# Editing a minibinder against a HicB-like antitoxin

The surface this binder covered was a patch of mostly hydrophobic strands, bordered by part of a helix and a long loop rich in polar side chains. It belonged to a HicB-like antitoxin domain-containing protein from Pediococcus, and the sequence used may represent just one domain.

Target: MKIYPAVYSVRNDLVELIVPDFPGMLIEGKTLVEATEKAEKLITSQLKMPEPSDMKNTHLVEGEHMIMLPINEYSGKNTKRIRRNVTIPQYLNDWAKQSGINVSQVLTEALDQKFKTTV

Starting minibinder, 74 residues: SEENAKEARSRAYRIFQEIAPSAIEAAEEENRDIRASAVIYDSDGNEWLATLTYDVASGIMLANLELISESENN

A model of the two together, with the target as the first chain:
């Protein structure tokens, strides 16, 4: 999950949302919820998701408000389980079998933890 | 000052970017809105209150920054 800073304002009963980490992205919605849903769809459809900035060089003017967009990198991604062949030391394989360990679950949890700590 | 507000905002965003994944996970698991706060000191020693809210029903995450006190010059 990446958390992008964003700015919204309300003009003529429309919400305008700007996400500085995606230059040229301007989103409009009738509500803040609609605008943020559109932003999520646009962001997750990108081939690249840049690292979120902290907006240190962005000025907020009167009528602009801070918002954070939590974007699930896997939204719109296929989370279907796939088969992958791996090689592990025999003593661990034997122990896991004897202990009733779900090796696929352990692998999934370990990869998820590594993913979370690498970004 | 405006420069101090930009500094505090930048630090607030970095803090909230770090905690937000855990806050969202907790909010969704418990079906409960989340509010978190942090006190930020800028380079001049001014105190800022940064507040993060997450509305689990809408998925809206708001950040707010408010000056609590200014550093005294003597």
């Amino acid at each position: 999950m990446k958390i992008y800073p964003a700015v919204y304002s309300v003009r003529n009963d429309l919400v305008e949302l700007i996400v500085p980490d995606f230059p040229g992205m301007l989103i409009e919605g009738k509500t803040l919820v609609e605008a943020t849903e559109k932003a999520e769809k646009l962001i997750t459809s990108q081939l690249k998701m840049p690292e979120p900035s902290d907006m240190k060089n962005t000025h907020l003017v009167e009528g602009e408000h801070m918002i954070m967009l939590p974007i699930n990198e896997y939204s719109g991604k296929n989370t279907k389980r796939i088969r992958r062949n791996v090689t592990i030391p025999q003593y661990l394989n034997d122990w896991a079998k004897q202990s009733g360990i779900n090796v696929s679950q352990v692998l999934t949890e370990a990869l998820d933890q590594k993913f979370k700590t690498t970004v | 000052s405006e420069e101090n507000a930009k500094e505090a905002r930048s630090r607030a965003y970095r803090i909230f970017q770090e905690i937000a994944p855990s806050a969202i996970e907790a909010a969704e698991e418990e079906n409960r809105d989340i509010r978190a706060s942090a006190v930020i000191y800028d380079s001049d020693g001014n105190e800022w209150l940064a507040t993060l809210t997450y509305d689990v029903a809408s998925g809206i995450m708001l950040a707010n920054l408010e000056l609590i006190s200014e550093s005294e010059n003597n």

Every structure and binding outcome here was computed, not measured.

In the starting model, the binder's first helix ran along the target's S53 to L60 loop and across its I3, P5, M66 and M68. The binder's third strand lay beside target M66 to M68 and reached the helical residues L32, V33 and T36. Each candidate was made from the template, meaning the best design up to that point.

## 1. Y13V

Binder Y13, in the first helix, rested against target P5, D54, M55, M66 and M68. With valine in its place, computed binding went up sharply, and this candidate became the template.

V13 kept target P5, D54 and M66 while giving up M55 and M68. A little packing was lost elsewhere, but binder R14 gained a hydrogen bond to the target's P52 backbone, and binder A63 paired its backbone with target M66. The compact side chain may have let both helix and strand settle into better positions.

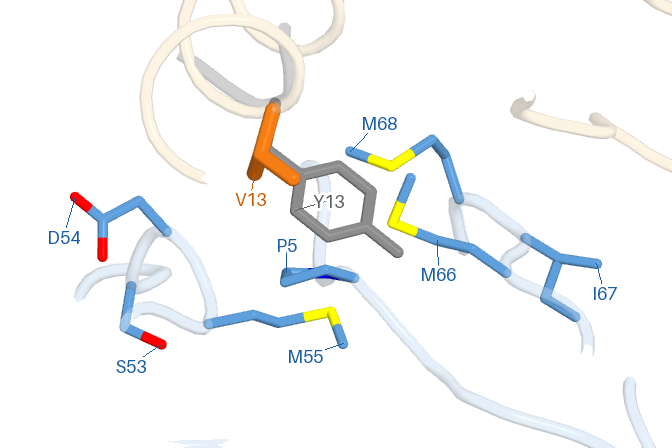
Y13V, with the old side chain in gray, the new one in orange, and target residues including P5, D54 and M66 in blue. Only one of the repeated predictions is pictured each time, with dashes for its possible hydrogen bonds; the text counts only contacts that most of the models share.

## 2. L62E

In the binder's third strand, L62 only grazed target Y8, L32, M66 and I67. Glutamate here was predicted to be very harmful.

E62 made a hydrogen bond to target Y8, but that probably could not repay the cost of drawing a charged group out of water into largely hydrophobic surroundings.

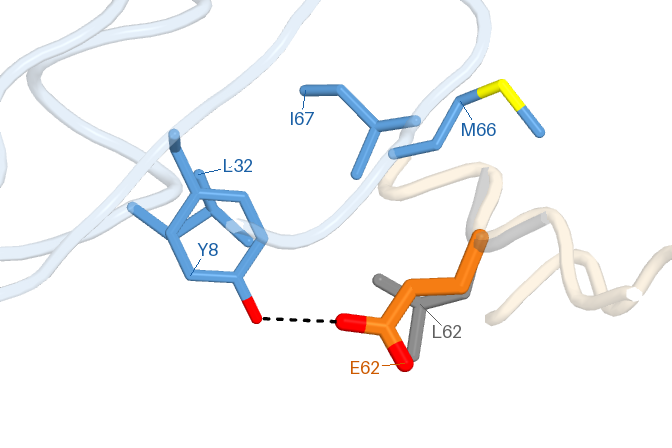
L62E beside target Y8, L32, M66 and I67.

## 3. V13L and R14K

Binder V13 touched target P5, D54 and M66, while its neighbour R14 formed a salt bridge with D54 and a hydrogen bond to the P52 backbone. The candidate with leucine and lysine scored far below the template.

L13 added contact with target M55 and M68, much like the original tyrosine, and K14 found no lasting partner. Renewed bulk, the loss of arginine's bonds, or both could have been responsible.

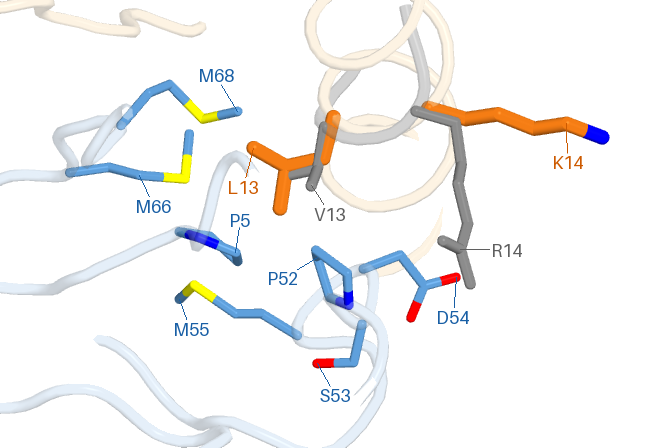
V13L and R14K near target P5, P52, D54 and M68.

## 4. R9Q and I60M

The binder's helical R9 hydrogen-bonded to the target's T58 backbone and leaned on M66. Binder I60, in the third strand, met target L32, V33 and T36. Editing both made the modelled interaction much weaker.

Q9 bonded to the backbones of target M55 and T58 but left M66, and binder M60 no longer reached target T36. Lost packing at either site may have outweighed the added hydrogen bond.

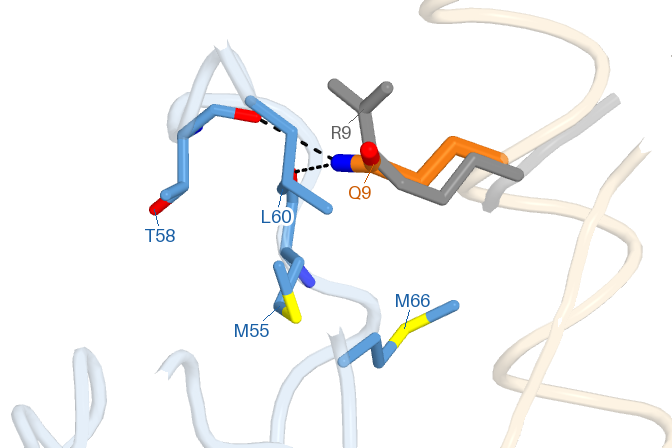
R9Q with target M55, T58, L60 and M66.

## 5. R9I

This candidate changed only binder R9, the partner of target T58 and M66. Computed binding went down.

I9 lay against target M55 and L60 instead. Isoleucine's side chain cannot donate a hydrogen bond, and its new hydrophobic contacts apparently did not replace what arginine had supplied.

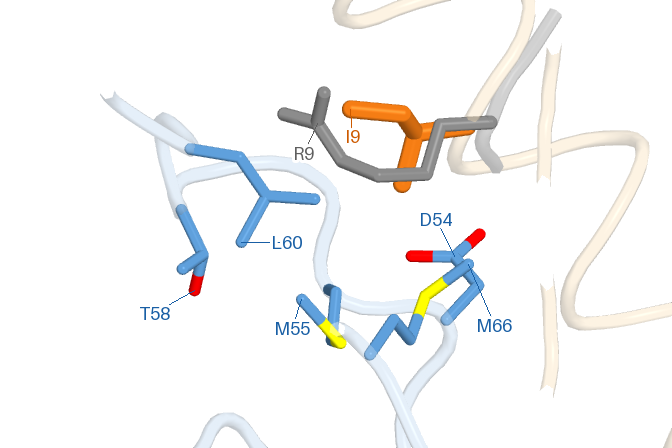
R9I among target M55, T58, L60 and M66.

## 6. V13Y and A63F

Binder V13 sat on target P5, D54 and M66. In the binder's third strand, A63 touched target M66 and M68 and shared a backbone hydrogen bond with M66. Together, the aromatic replacements were predicted to be strongly harmful.

Y13 reached target M68 and bonded to the Y4 backbone. F63 kept alanine's packing partners, but the backbone bond disappeared. That bond was also missing from the starting design with Y13, so either ring might have held the strands apart.

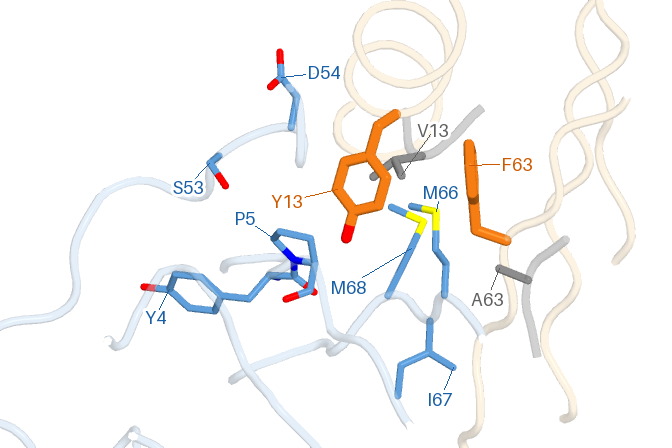
V13Y and A63F alongside target Y4, P5, M66 and M68.

## 7. Q17L and L62F

From the binder's first helix, Q17 touched target I3 and hydrogen-bonded to the backbones of I3 and S53. Binder L62 made only glancing contacts. The edited candidate scored below the template.

L17 packed against target I3, P52 and M68, and F62 against L32 and I67. However, glutamine's hydrogen bonds were gone, as was the one from binder R14 to target P52. Those polar links were plausibly worth more than the added packing, though neither edit was tested alone.

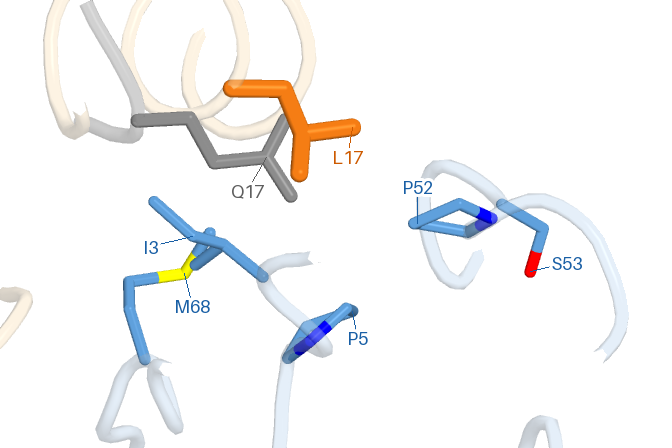
Q17L near target I3, P52, S53 and M68.

## 8. R9M and S10H

Binder R9 engaged target T58 and M66, and the adjacent S10 hydrogen-bonded to target D54. With methionine and histidine there, computed binding fell steeply.

M9 contacted target L60 and M66 without the T58 bond, and H10 touched D54 without bonding to it. Binder R14 also lost its bond to target P52. The pair seems to have loosened the helix's hold on the target loop.

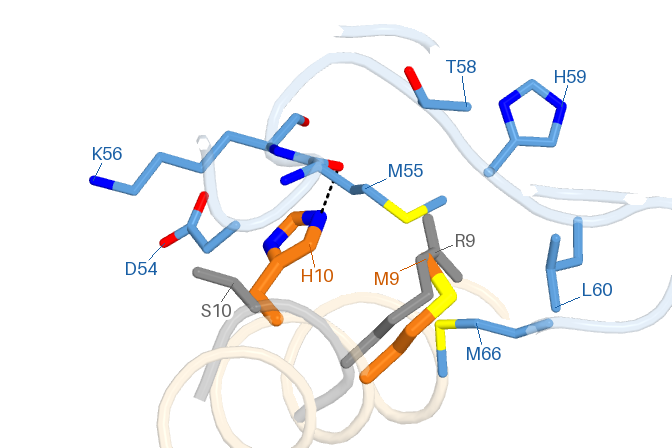
R9M and S10H with target D54, T58, L60 and M66.

## 9. V13Y and Q17R

Binder V13 contacted target P5, D54 and M66, while Q17, a helical turn away, bridged the target's I3 and S53 backbones. After these edits, the modelled interaction got far weaker.

Y13 took over the bonds to I3 and S53, R17 merely brushed the target, and binder R14 lost its bond to target P52. Satisfying the same backbone groups from another position was apparently not enough, perhaps because the larger side chains shifted the helix.

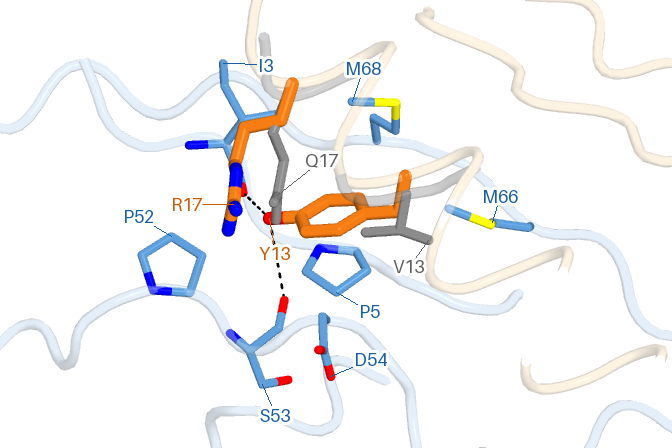
V13Y and Q17R near target I3, S53 and D54, with the old binder laid onto the new pose.

## 10. L52W

Binder L52, in the second strand, had only faint contact with target M68. The tryptophan candidate scored well below the template.

W52 made no stable contact with the target. Some contacts appeared elsewhere, but binder V13 left target P5, binder I60 left T36, and binder A63 lost its backbone bond to M66. The large ring may have acted indirectly, changing how the binder sat.

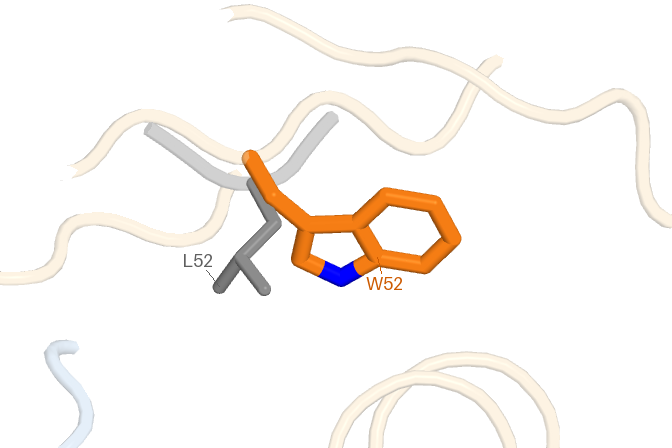
L52W, with the old binder laid onto the new pose and no target residue close enough to draw.

## 11. R9F

Here an aromatic ring replaced binder R9, which had bonded to target T58 and rested on M66. The edit was predicted to be very harmful.

F9 packed against target M55, L60 and M66 but offered no hydrogen bond. As with isoleucine, hydrophobic contact seemed a poor substitute for arginine's long chain and charged tip.

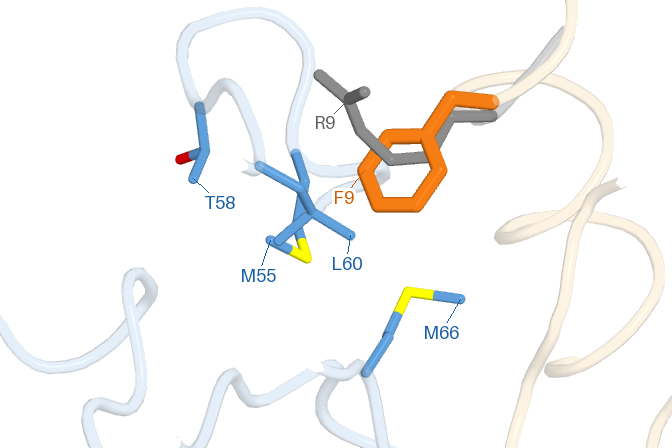
R9F beside target M55, T58, L60 and M66.

## 12. S58N

Binder S58, in a loop, skimmed target V33. Asparagine was predicted to be harmless but offered no clear gain, so the template kept serine.

N58 made fuller contact with V33, which apparently counted for little.

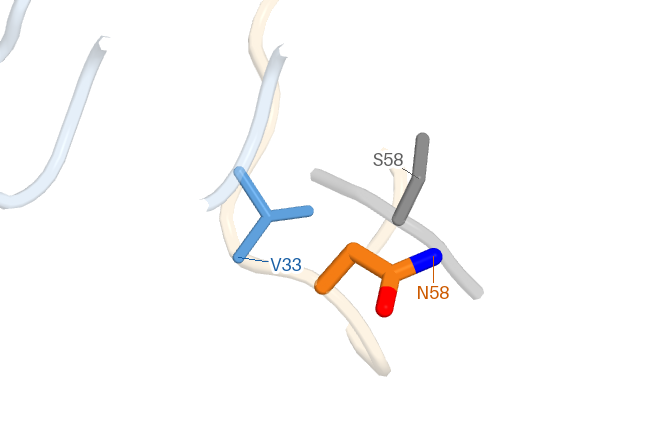
S58N next to target V33.

## 13. V13N and N64D

Binder V13 lay against target P5, D54 and M66, whereas binder N64, in the third strand, had no consistent partner. Computed binding dropped a long way with the two edits.

N13 bonded to the target's D54 backbone but lost P5 and M66, and binder R9 lost its bond to target T58. D64 remained unengaged. A polar residue probably suited this partly hydrophobic spot poorly, although the added charge at 64 may also have mattered.

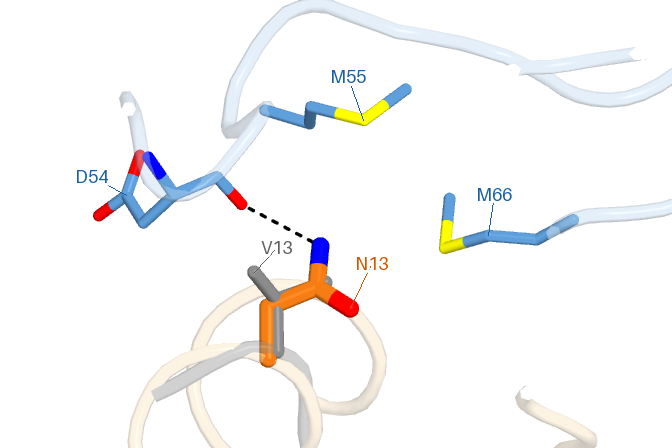
V13N near target D54, M55 and M66, with the old binder laid onto the new pose.

## 14. K6M and I34Q

Binder K6, in the first helix, lightly touched target K56, and binder I34, in the first strand, had no regular contact with the target. The modelled interaction got stronger, and both edits joined Y13V in the template.

M6 still only brushed K56 and Q34 found no partner, so the contacts did not explain the gain. Removing a positive charge near a target lysine might have helped, but neither edit can be credited alone.

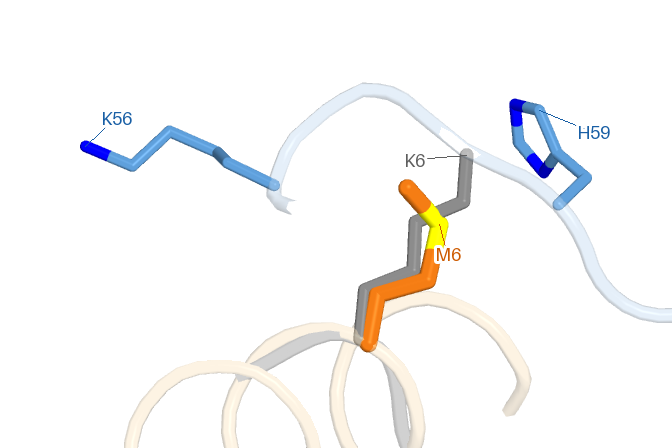
K6M with target K56 and H59.

## 15. M6D and I24M

Binder M6 grazed target K56, while I24, farther along the same helix, rested on target M1 and P70. This candidate scored about level with the template, and its edits were not kept.

M24 retained isoleucine's partners. D6 gained a hydrogen bond to target H59 as binder E2 lost its own, possibly an even trade.

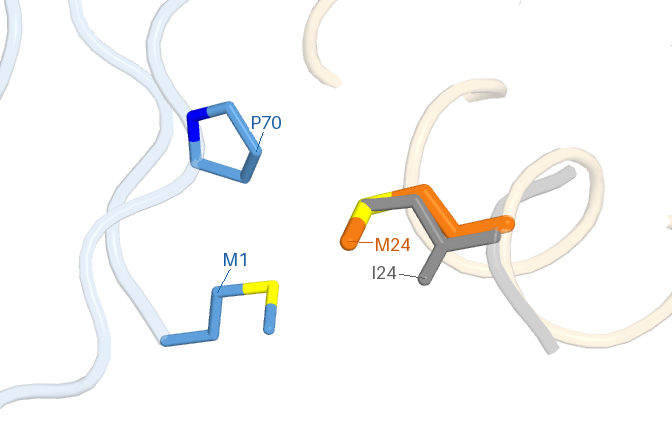
I24M beside target M1 and P70.

## 16. R11I and L62E

The binder's helical R11 had no persistent target contact, and its L62 sat loosely by target L32, M66 and I67. The pair of edits was predicted to be severely harmful.

The candidate could not be placed reliably on the target, leaving no new contacts to interpret. L62E was the likelier cause, having sharply lowered computed binding by itself, though R11I may have contributed.

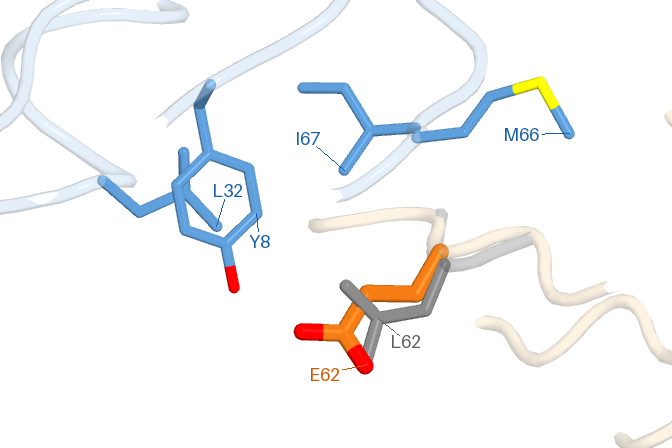
L62E near target Y8, L32, M66 and I67, with the variant laid onto the earlier design's pose.

## The resulting design

The best design was candidate 14, carrying K6M, Y13V and I34Q. Its interface was confidently predicted, and its computed binding was far above that of the start.

Final sequence: SEENAMEARSRAVRIFQEIAPSAIEAAEEENRDQRASAVIYDSDGNEWLATLTYDVASGIMLANLELISESENN

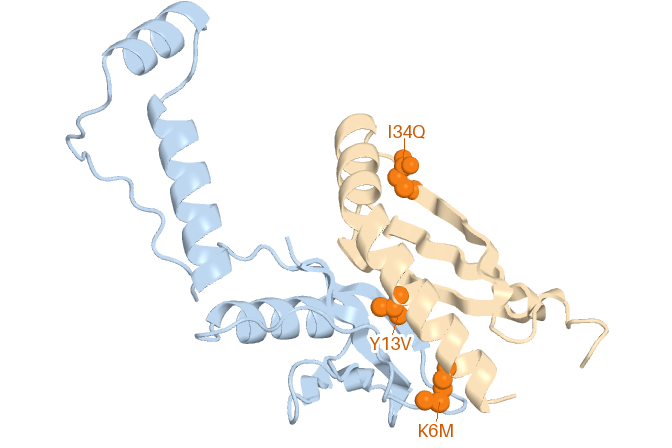
The final complex, with the target in pale blue, the binder in pale orange, and the K6M, Y13V and I34Q side chains as orange spheres.

## What this target wants from a binder

The predictions favored a compact hydrophobic residue at binder position 13, with valine sitting on target P5, D54 and M66. Around it, they favored polar side chains that fastened the helix to the target: R9 to the T58 backbone, S10 to D54, R14 to D54 and the P52 backbone, and Q17 to the I3 and S53 backbones. The evidence was clearest for R9, since the other three were edited only in pairs.

Hydrophobic packing completed the modelled interface, with binder F16, A20 and I24 covering target M68, I3, M1 and P70, and binder I60 meeting target L32, V33 and T36. Binder M61 and A63 paired their backbones with target M68 and M66.

On the binder, the predictions argued against hydrophobic replacements for R9, tyrosine at 13, tryptophan at 52 and glutamate at 62. Paired edits also cast doubt on leucine or asparagine at 13 and a bulky ring at 63. Overall, they favored a close fit that preserved hydrogen bonds to the target's backbone over larger side chains that simply touched more of it.